Mutations in a nanobody designed against a short-chain dehydrogenase

The target was a short-chain dehydrogenase from a Marinimicrobia bacterium: MGNLKMNNKVMIVTGSDGETAQGLINYFADKYDHIIGFSRQQKVVYQQESVETMQVDMLNNTQINSAIDNVIARYKQIDGWINCVGGFSMGDLIEDTEDWEKMHSINFYTCLNGCRSILPRFKNQNHGCIINFGSKAALDGFPTASSYLISKSAVHHLTKLIDIELNDSQVRCNAILPGIIDTQANRIAMPNEDYTQWETIEQIGYRIDTILKDNISGELITL

The starting nanobody, numbered sequentially along its chain, was: EVQLVESGGGLVRAGGSLRLSCAASLRIFRNLPAAFGWFRQDPGKEREFVAAIVLSTGYTSYPDSVKGRFTISKDNARNAVYLQMNNLKPEDTAVYYCAVLLVLPDGLSFEIYWGQGTQVTVSS

Folding the sequences together gives this model.
Amino acid sequence: MGNLKMNNKVMIVTGSDGETAQGLINYFADKYDHIIGFSRQQKVVYQQESVETMQVDMLNNTQINSAIDNVIARYKQIDGWINCVGGFSMGDLIEDTEDWEKMHSINFYTCLNGCRSILPRFKNQNHGCIINFGSKAALDGFPTASSYLISKSAVHHLTKLIDIELNDSQVRCNAILPGIIDTQANRIAMPNEDYTQWETIEQIGYRIDTILKDNISGELITL
Amino acid sequence: EVQLVESGGGLVRAGGSLRLSCAASLRIFRNLPAAFGWFRQDPGKEREFVAAIVLSTGYTSYPDSVKGRFTISKDNARNAVYLQMNNLKPEDTAVYYCAVLLVLPDGLSFEIYWGQGTQVTVSS
Repeated sequence: MGNLKMNNKVMIVTGSDGETAQGLINYFADKYDHIIGFSRQQKVVYQQESVETMQVDMLNNTQINSAIDNVIARYKQIDGWINCVGGFSMGDLIEDTEDWEKMHSINFYTCLNGCRSILPRFKNQNHGCIINFGSKAALDGFPTASSYLISKSAVHHLTKLIDIELNDSQVRCNAILPGIIDTQANRIAMPNEDYTQWETIEQIGYRIDTILKDNISGELITL
Repeated sequence: EVQLVESGGGLVRAGGSLRLSCAASLRIFRNLPAAFGWFRQDPGKEREFVAAIVLSTGYTSYPDSVKGRFTISKDNARNAVYLQMNNLKPEDTAVYYCAVLLVLPDGLSFEIYWGQGTQVTVSS
């Protein structure tokens, strides 16, 4: 039976100005009592009473920790954490000198900072689950995307290391490795595709909800 | 759905040449953040990178094993990439696969699409 049984279920989603995060927030809005989106600019306004946003730069640990403390002061706990900040740059291993720091910052450090900030609170609660976003492409490699693929490989390895170091069935961390997500921005970039072959936000939300209710940890889950 | 169809494989003597083609069903050449690659694989072995081209810049990359012998090129009008293989050696025998890495604006959606493969056999 569903777990919306009246208890105070709280979720944080980073990158909440992004289309994928928006879709996930909308998907979970009737499944969680409170959802808080973290974004740098708060460009998106949500209509659901259960949803709010806070201005948080995921590269700023002081802002992250202050926002987490505010949420816990108001709602007493946080049950789920989804890291949805990401970006891409095309560049080869040798010639691309500027995108290495950028890709590590947007893909890896935003994720690392989120994980490192929420984990002490999850341990204190003896409860919580982190969902990271990886990339299928980083499992095998592909030429000309080195800075991106290495930054996503770091997220994959971080996911596994969190599980190893915590060794705790009550505090878990897993990564989702989606294919193409059905978003408006992606449809514009690939007009005339058969969009029924893409992963919908509903499908991704369902898989995340399953993982949040399961006991798996340290897994890289291809969709 | 992105479909990639390879052609041009076959049997050739050592020292010969072949030209492989990879036709894409998607007009990804207009959605510029993409890279095509050629890969090869013998049964039971790891897939080996052979050549790549970034569509937006024309930048190409090759491993040392084929550099100077293989050339990748694109034809935007035909939605295709080609692999010219010269001075072929028996160790070039493999199934050759075309692949494309597509980059999408959300920063979270990336996909590699693979073709079905074409057999290249180089006899000594």

All structures and effects on binding reported here came from computational prediction, and none was measured.

The first candidate combined R27M in the nanobody's CDR1 with S109V in CDR3. The starting design could not be placed reliably on the target, so neither original residue had assignable contacts. With these mutations, predicted binding came out weaker than for the starting design, which remained the current lead. The candidate also lacked a dependable pose, leaving the loss unexplained.

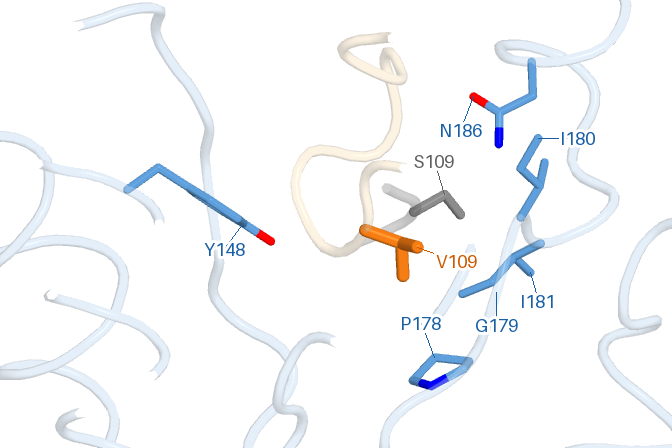
S109V near target Tyr148, Gly179, Ile180 and Asn186, with the old side chain in gray, the new one in orange and target residues in blue. Throughout, dashed lines are the polar contacts of just the one model drawn; the text goes by what most predictions agree on, which may be fewer bonds.

G107T added a side chain at a CDR3 glycine whose contacts were unknown. Placed in the current lead, it seemed unfavorable to modelled binding and was dropped. The pose stayed too uncertain to suggest a cause.

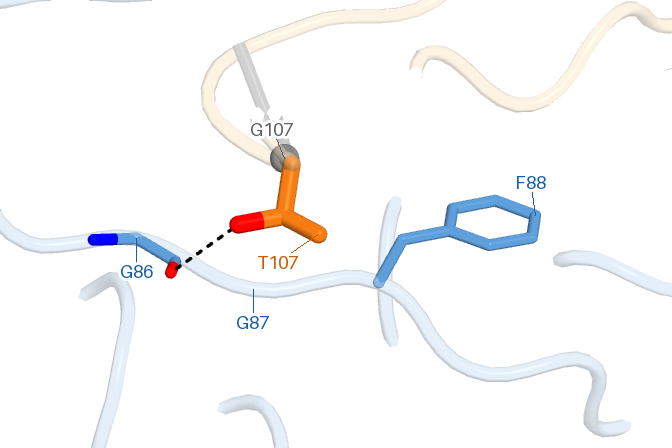
G107T beside target Gly86, Gly87 and Phe88.

D106I replaced an acidic CDR3 residue, also without known partners, with a hydrophobic one. The mutation weakened predicted binding and was not kept. No trustworthy contacts emerged to explain why.

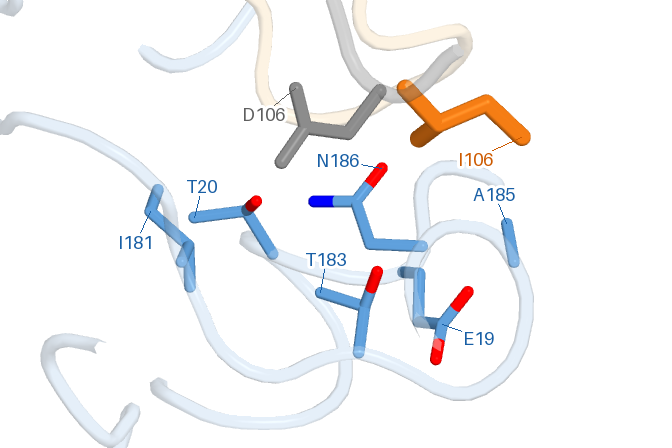
D106I with target Thr20, Ile181, Thr183 and Asn186.

I112T made another CDR3 residue of undetermined contacts smaller and more polar. With it, computed binding came out weaker than for the current lead, so the starting design stood. Again, the placement was too doubtful to interpret.

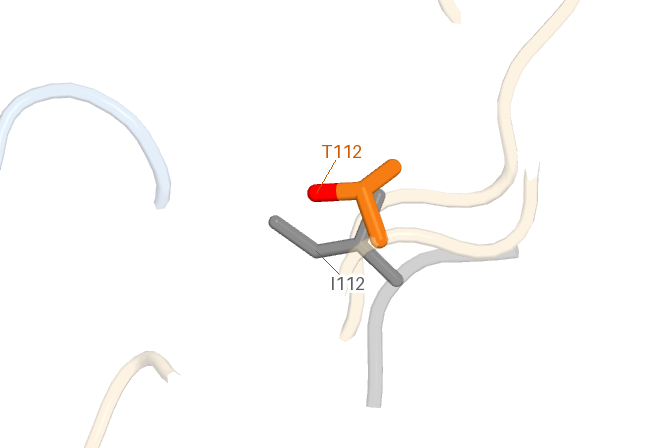
I112T, with the old binder laid onto the new pose and no target residue close enough to be drawn.

Y59R put a positive charge in CDR2, where the tyrosine had no established contacts. It appeared favorable to predicted binding, and this candidate became the current lead. The nanobody now had an interpretable pose, in which its Arg59 only grazed target Met90, Gly91, Asp92, Glu95 and Asp96. Arginine may have suited this acidic patch, but such light contacts did not fully explain the gain.

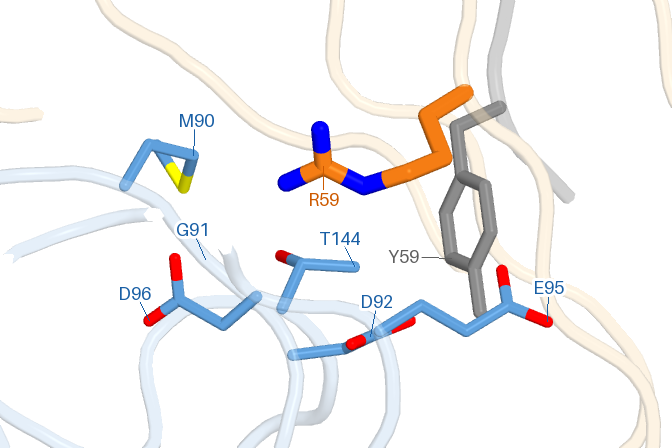
Y59R near target Met90, Asp92, Glu95 and Asp96.

The next candidate carried L26R and L32I in CDR1, together with R59I. In the current lead, binder Leu26 rested on target Met190 and Glu193, binder Leu32 lay against target Ala189, and binder Arg59 skirted the acidic patch. The combination weakened modelled binding and was discarded. The pose became unreliable again, and the loss could not be assigned to any one mutation.

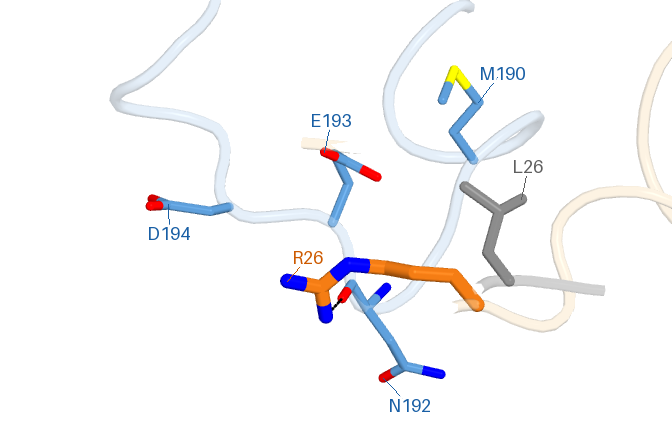
L26R with target Met190, Asn192, Glu193 and Asp194.

I28T in CDR1 was paired with L108F in CDR3. Binder Ile28 had no consistent partner, whereas binder Leu108 sat against target Thr20 and Phe133. With both mutations, predicted binding came out stronger than for the current lead, and both were carried forward. Thr28 touched target Pro191 and made a backbone hydrogen bond to target Glu193. Phe108 kept the leucine's partners and also reached target Cys84, Val85 and Gly86, suggesting that the ring filled this largely nonpolar site more completely. Either mutation could have supplied the gain, which came despite binder Glu1, Leu32 and Tyr113 losing contacts with target Glu193, Ala189 and Ile180, respectively.

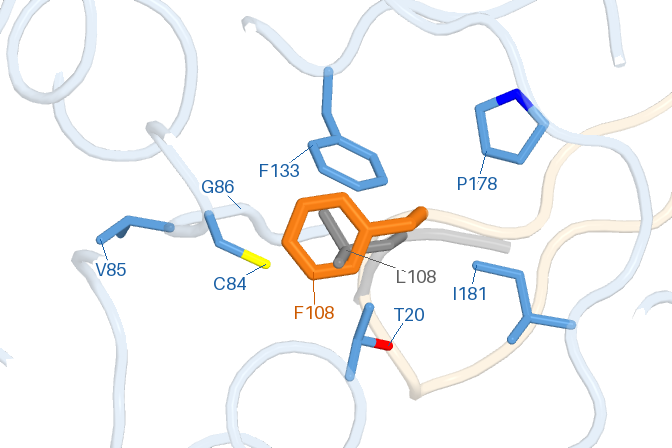
L108F among target Thr20, Cys84, Val85, Gly86 and Phe133.

F110I removed a CDR3 ring that lay against target Phe88 and Tyr148. In the current lead it seemed favorable to computed binding, and it was adopted. Ile110 retained both aromatic partners. Binder Leu102 now met target Ile180, binder Leu104 reached target Trp198, and binder Glu111 hydrogen-bonded to the backbone of target Ile180, although binder Ala99 left target Phe142. The smaller side chain may have let the surrounding loop settle closer to the target.

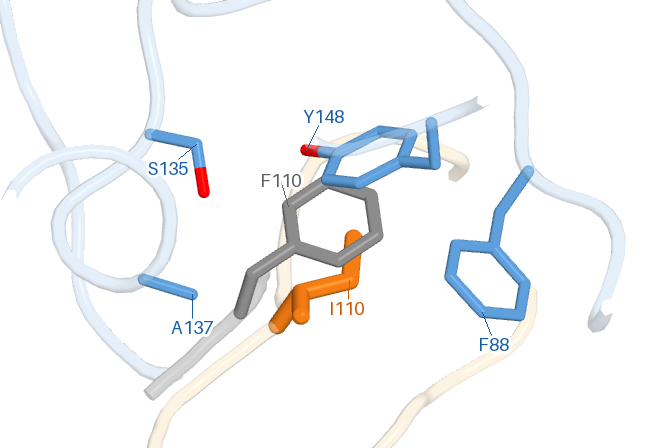
F110I with target Phe88, Ser135, Ala137 and Tyr148.

L32I was then tried alone, at a CDR1 position that by now rested on target Met190. It had essentially no effect on predicted binding, and the current lead kept leucine. Ile32 only brushed target Ala189 and Met190, while binder Trp114 gained a hydrogen bond to target Asp140. These changes may have offset each other, or packing at this position may have mattered little.

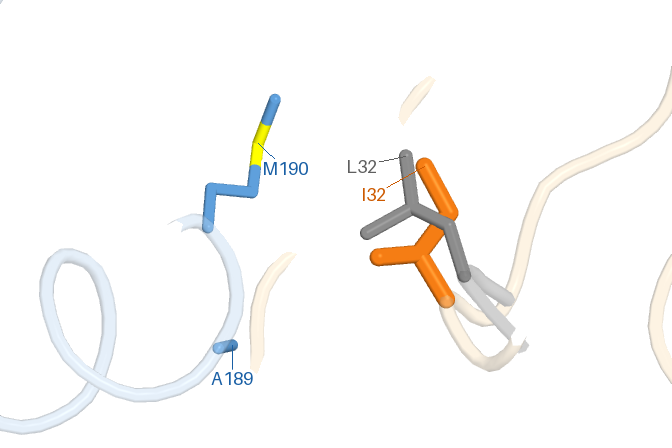
L32I beside target Ala189 and Met190.

Another candidate combined P33R in CDR1, the reversion R59Y and I110V. Binder Pro33 had made marginal contact with target Met90, as had binder Arg59 with target Asp92 and Glu95, while binder Ile110 lay against target Phe88 and Tyr148. With these mutations, modelled binding came out stronger, and the candidate became the current lead. Arg33 leaned on target Phe88, and Tyr59 both packed against and hydrogen-bonded to target Asp92. Val110 kept the aromatic partners, added target Ala137 and formed a backbone-to-backbone hydrogen bond with target Gly179. A similar bond joined binder Gly107 to target Gly87, and binder Asp106 and Glu111 gained packing against target Thr183 and Gly179, respectively. Further trimming at position 110 may have let the backbones approach, although no mutation's contribution was isolated. Evidently the acidic patch did not require arginine at binder position 59.

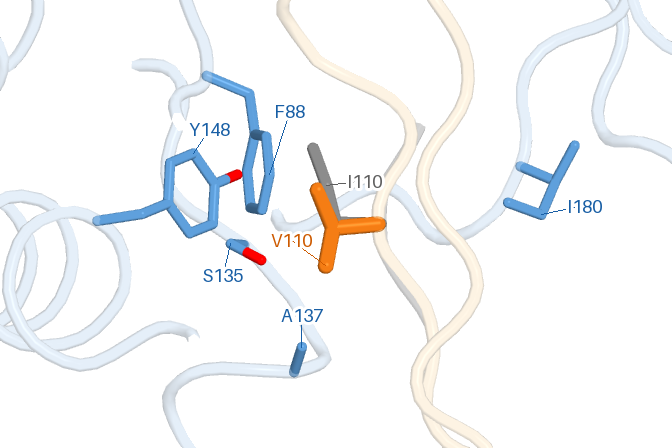
I110V with target Phe88, Ala137, Tyr148 and Ile180.

D106E lengthened a CDR3 aspartate that touched target Thr183 and Asn186 and hydrogen-bonded to the latter through both backbone and side chain. Placed in the current lead, it appeared highly unfavorable to predicted binding and was rejected. The candidate could not be positioned with confidence. Since the charge was unchanged, the short reach of aspartate was probably what suited this polar site.

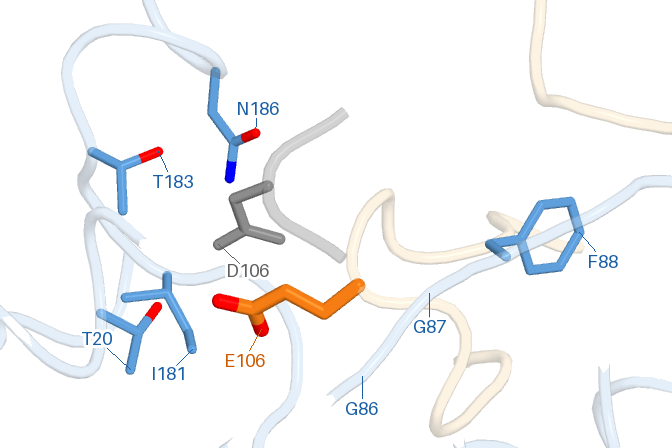
D106E, laid onto the earlier design's pose, near target Thr20, Gly87, Thr183 and Asn186.

L101I and L104P were introduced together in CDR3. Binder Leu101 had rested on target Phe142, and binder Leu104 had nestled among target Ile180, Asn186, Met190 and Trp198. The pair greatly weakened computed binding and was not retained. The nanobody adopted a different pose, with Ile101 on target Ile188 and Pro104 on target Phe88 and Tyr148. Proline's constrained backbone, isoleucine's branching or both may have reshaped the loop.

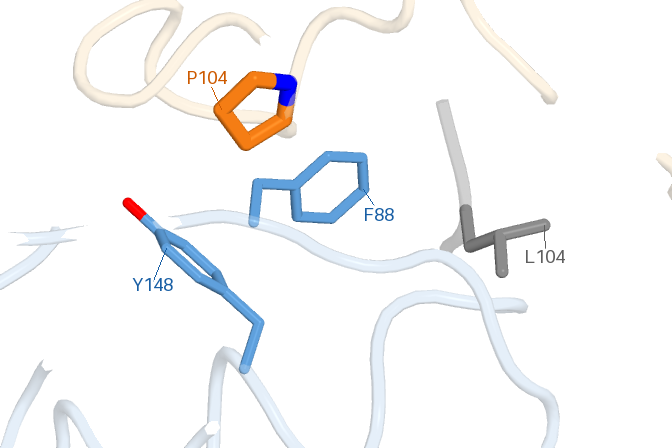
L104P with target Phe88 and Tyr148, the old binder laid onto the new pose.

The following candidate joined the reversions T28I and R33P to L104V. Binder Thr28 had made a backbone hydrogen bond to target Glu193, binder Arg33 had touched target Phe88, and binder Leu104 had occupied the mostly hydrophobic site beside target Trp198. With these mutations, predicted binding came out far weaker than for the current lead, which was kept. Ile28 had no stable contact, Pro33 scarcely reached target Met90, and Val104 held target Asn186 and Met190 but lost Ile180 and Trp198. Binder Arg27 also lost its contacts with target Asn192 and its backbone bond to target Glu193, while binder Leu26 and Leu32 gained packing against target Glu193 and Ala189, respectively. A loosened CDR1 and an underfilled hydrophobic site were both plausible causes.

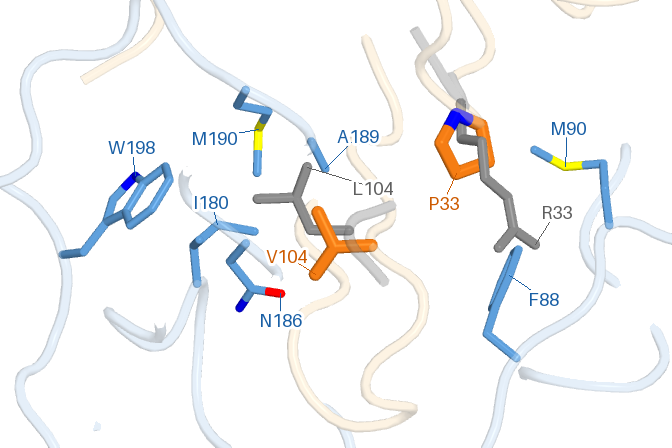
L104V and R33P with target Phe88, Met90, Ile180, Asn186, Met190 and Trp198.

V54S in CDR2 was paired with V103W in CDR3. Binder Val54 had sat against target Met90 and Thr144, and binder Val103 against target Phe88. In the current lead, the pair seemed strongly unfavorable to modelled binding and was set aside. No reliable pose remained from which to read new contacts. Serine may have given up nonpolar packing, or tryptophan may have been too bulky, but the two effects could not be separated.

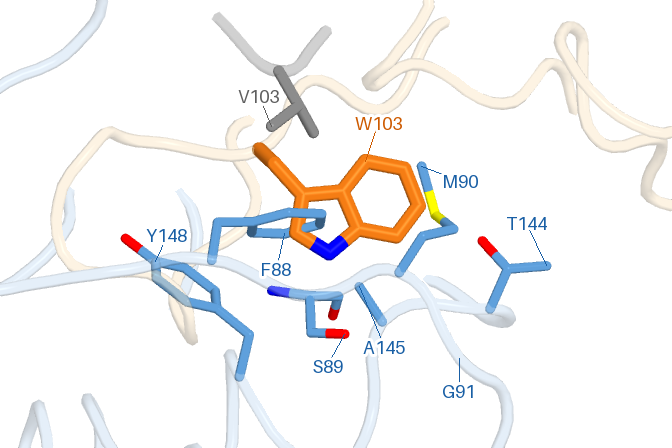
V103W, laid onto the earlier design's pose, near target Phe88, Met90, Thr144 and Tyr148.

T28I was next combined with V110F and E111Q in CDR3. Binder Thr28 and Val110 had made backbone bonds to target Glu193 and Gly179, respectively, and the valine had touched target Phe88, Ala137 and Tyr148. Binder Glu111 had formed a salt bridge with target Lys136, contacted target Gly179 and Ile180, and hydrogen-bonded to the latter's backbone, although it lay near the like-charged target Glu199. The set sharply weakened predicted binding and was dropped. Gln111 retained only the packing against target Ile180. Phe110 kept its backbone bond and aromatic partners but lost target Ala137, and the hydrogen bonds from binder residues 27 and 28 disappeared. Binder Leu102 left target Ile180, while binder Ala99 regained target Phe142. The missing salt bridge, the bulkier ring and the lost CDR1 contacts could each have contributed.

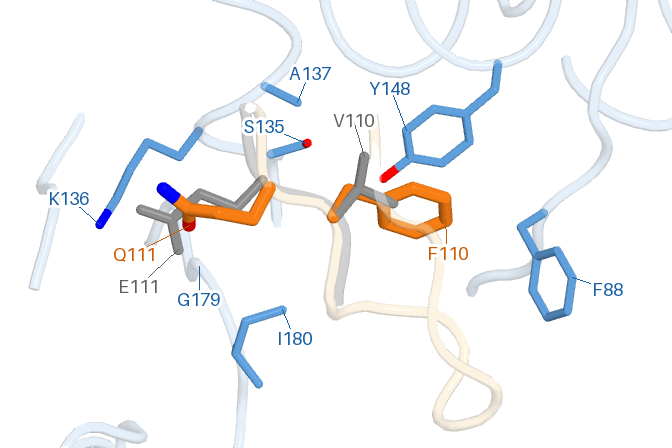
V110F and E111Q with target Phe88, Lys136, Ala137, Tyr148, Gly179 and Ile180.

G107Q placed a long polar side chain on the CDR3 glycine whose backbone had hydrogen-bonded to that of target Gly87. With it, computed binding came out far weaker than for the current lead, so glycine stayed. Gln107 lacked that bond and merely grazed target Gly179 and Ile180. Binder Val110 lost target Ala137 and its backbone bond to target Gly179, and binder Ala52 parted from target Pro143. As threonine had also fared poorly here, the close approach of the backbones probably left little room for a side chain.

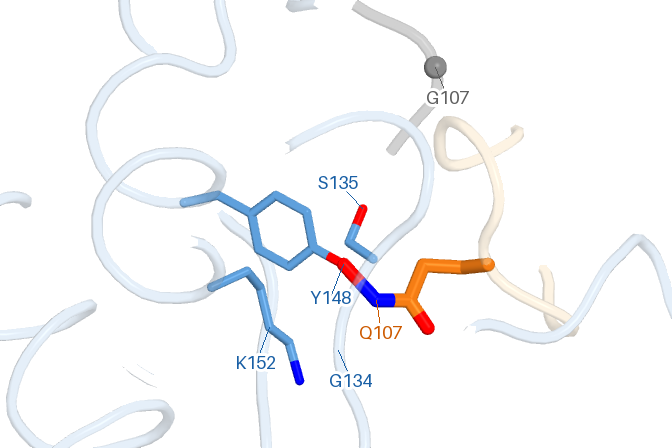
G107Q with target Gly134, Ser135, Tyr148 and Lys152, the old binder laid onto the new pose.

L101I was also tried alone, replacing the CDR3 leucine that lay against target Phe142. Placed in the current lead, it appeared highly unfavorable to predicted binding and was not adopted. The pose was too uncertain to assign contacts. Because the two residues are isomers, the likely cause was shape, with a branch next to the backbone disturbing the packing or the loop. This mutation alone could therefore have accounted for the earlier loss seen alongside L104P.

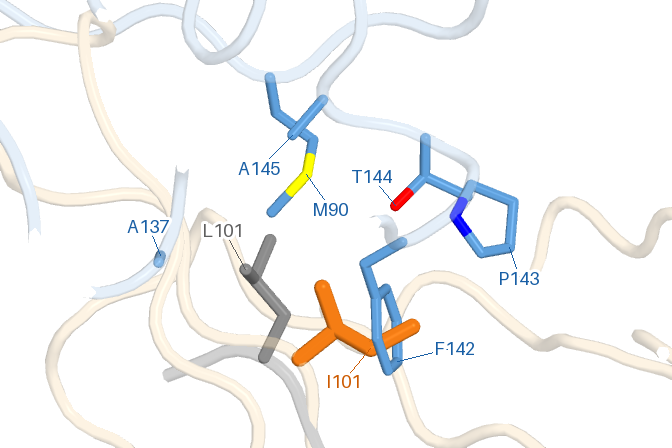
L101I, laid onto the earlier design's pose, near target Met90, Ala137, Phe142 and Pro143.

The best design overall carried I28T, P33R, L108F and F110V, with position 59 returned to tyrosine. Its interface was modelled with confidence, and its predicted binding was far stronger than that of the starting design. Its sequence was: EVQLVESGGGLVRAGGSLRLSCAASLRTFRNLRAAFGWFRQDPGKEREFVAAIVLSTGYTSYPDSVKGRFTISKDNARNAVYLQMNNLKPEDTAVYYCAVLLVLPDGFSVEIYWGQGTQVTVSS

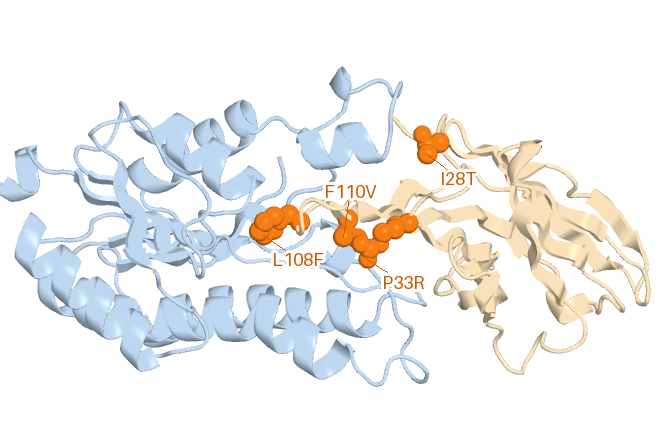
The whole final complex, with the target in pale blue, the binder in pale orange and the side chains that differ from the start as orange spheres.

Taken together, the predictions favored an interface carried mainly by a closely fitted CDR3. Its preferred nonpolar residues were Leu101 on target Phe142, Leu104 among target Ile180, Met190 and Trp198, an aromatic ring at 108 beside target Val85 and Phe133, and a small branched side chain at 110 against target Phe88 and Tyr148. Polar contacts came from the short Asp106 and from Ser109 at target Asn186, from the Gly107 backbone at target Gly87, and from the acidic Glu111 at target Lys136. Around this loop, the favored design placed binder Arg27 and Thr28 at target Glu193, binder Arg33 on target Phe88, binder Val54 on target Met90 and binder Tyr59 at target Asp92, while framework residues met target Asp140, Phe142 and Pro143.

Single mutations indicated that the predictions disfavored isoleucine at binder position 101, a longer or hydrophobic residue at 106, added side chains at 107, phenylalanine at 110 and threonine at 112. Shortening Leu104, enlarging Val103, making Val54 polar and neutralizing Glu111 also accompanied large predicted losses, although these were tested only alongside other mutations.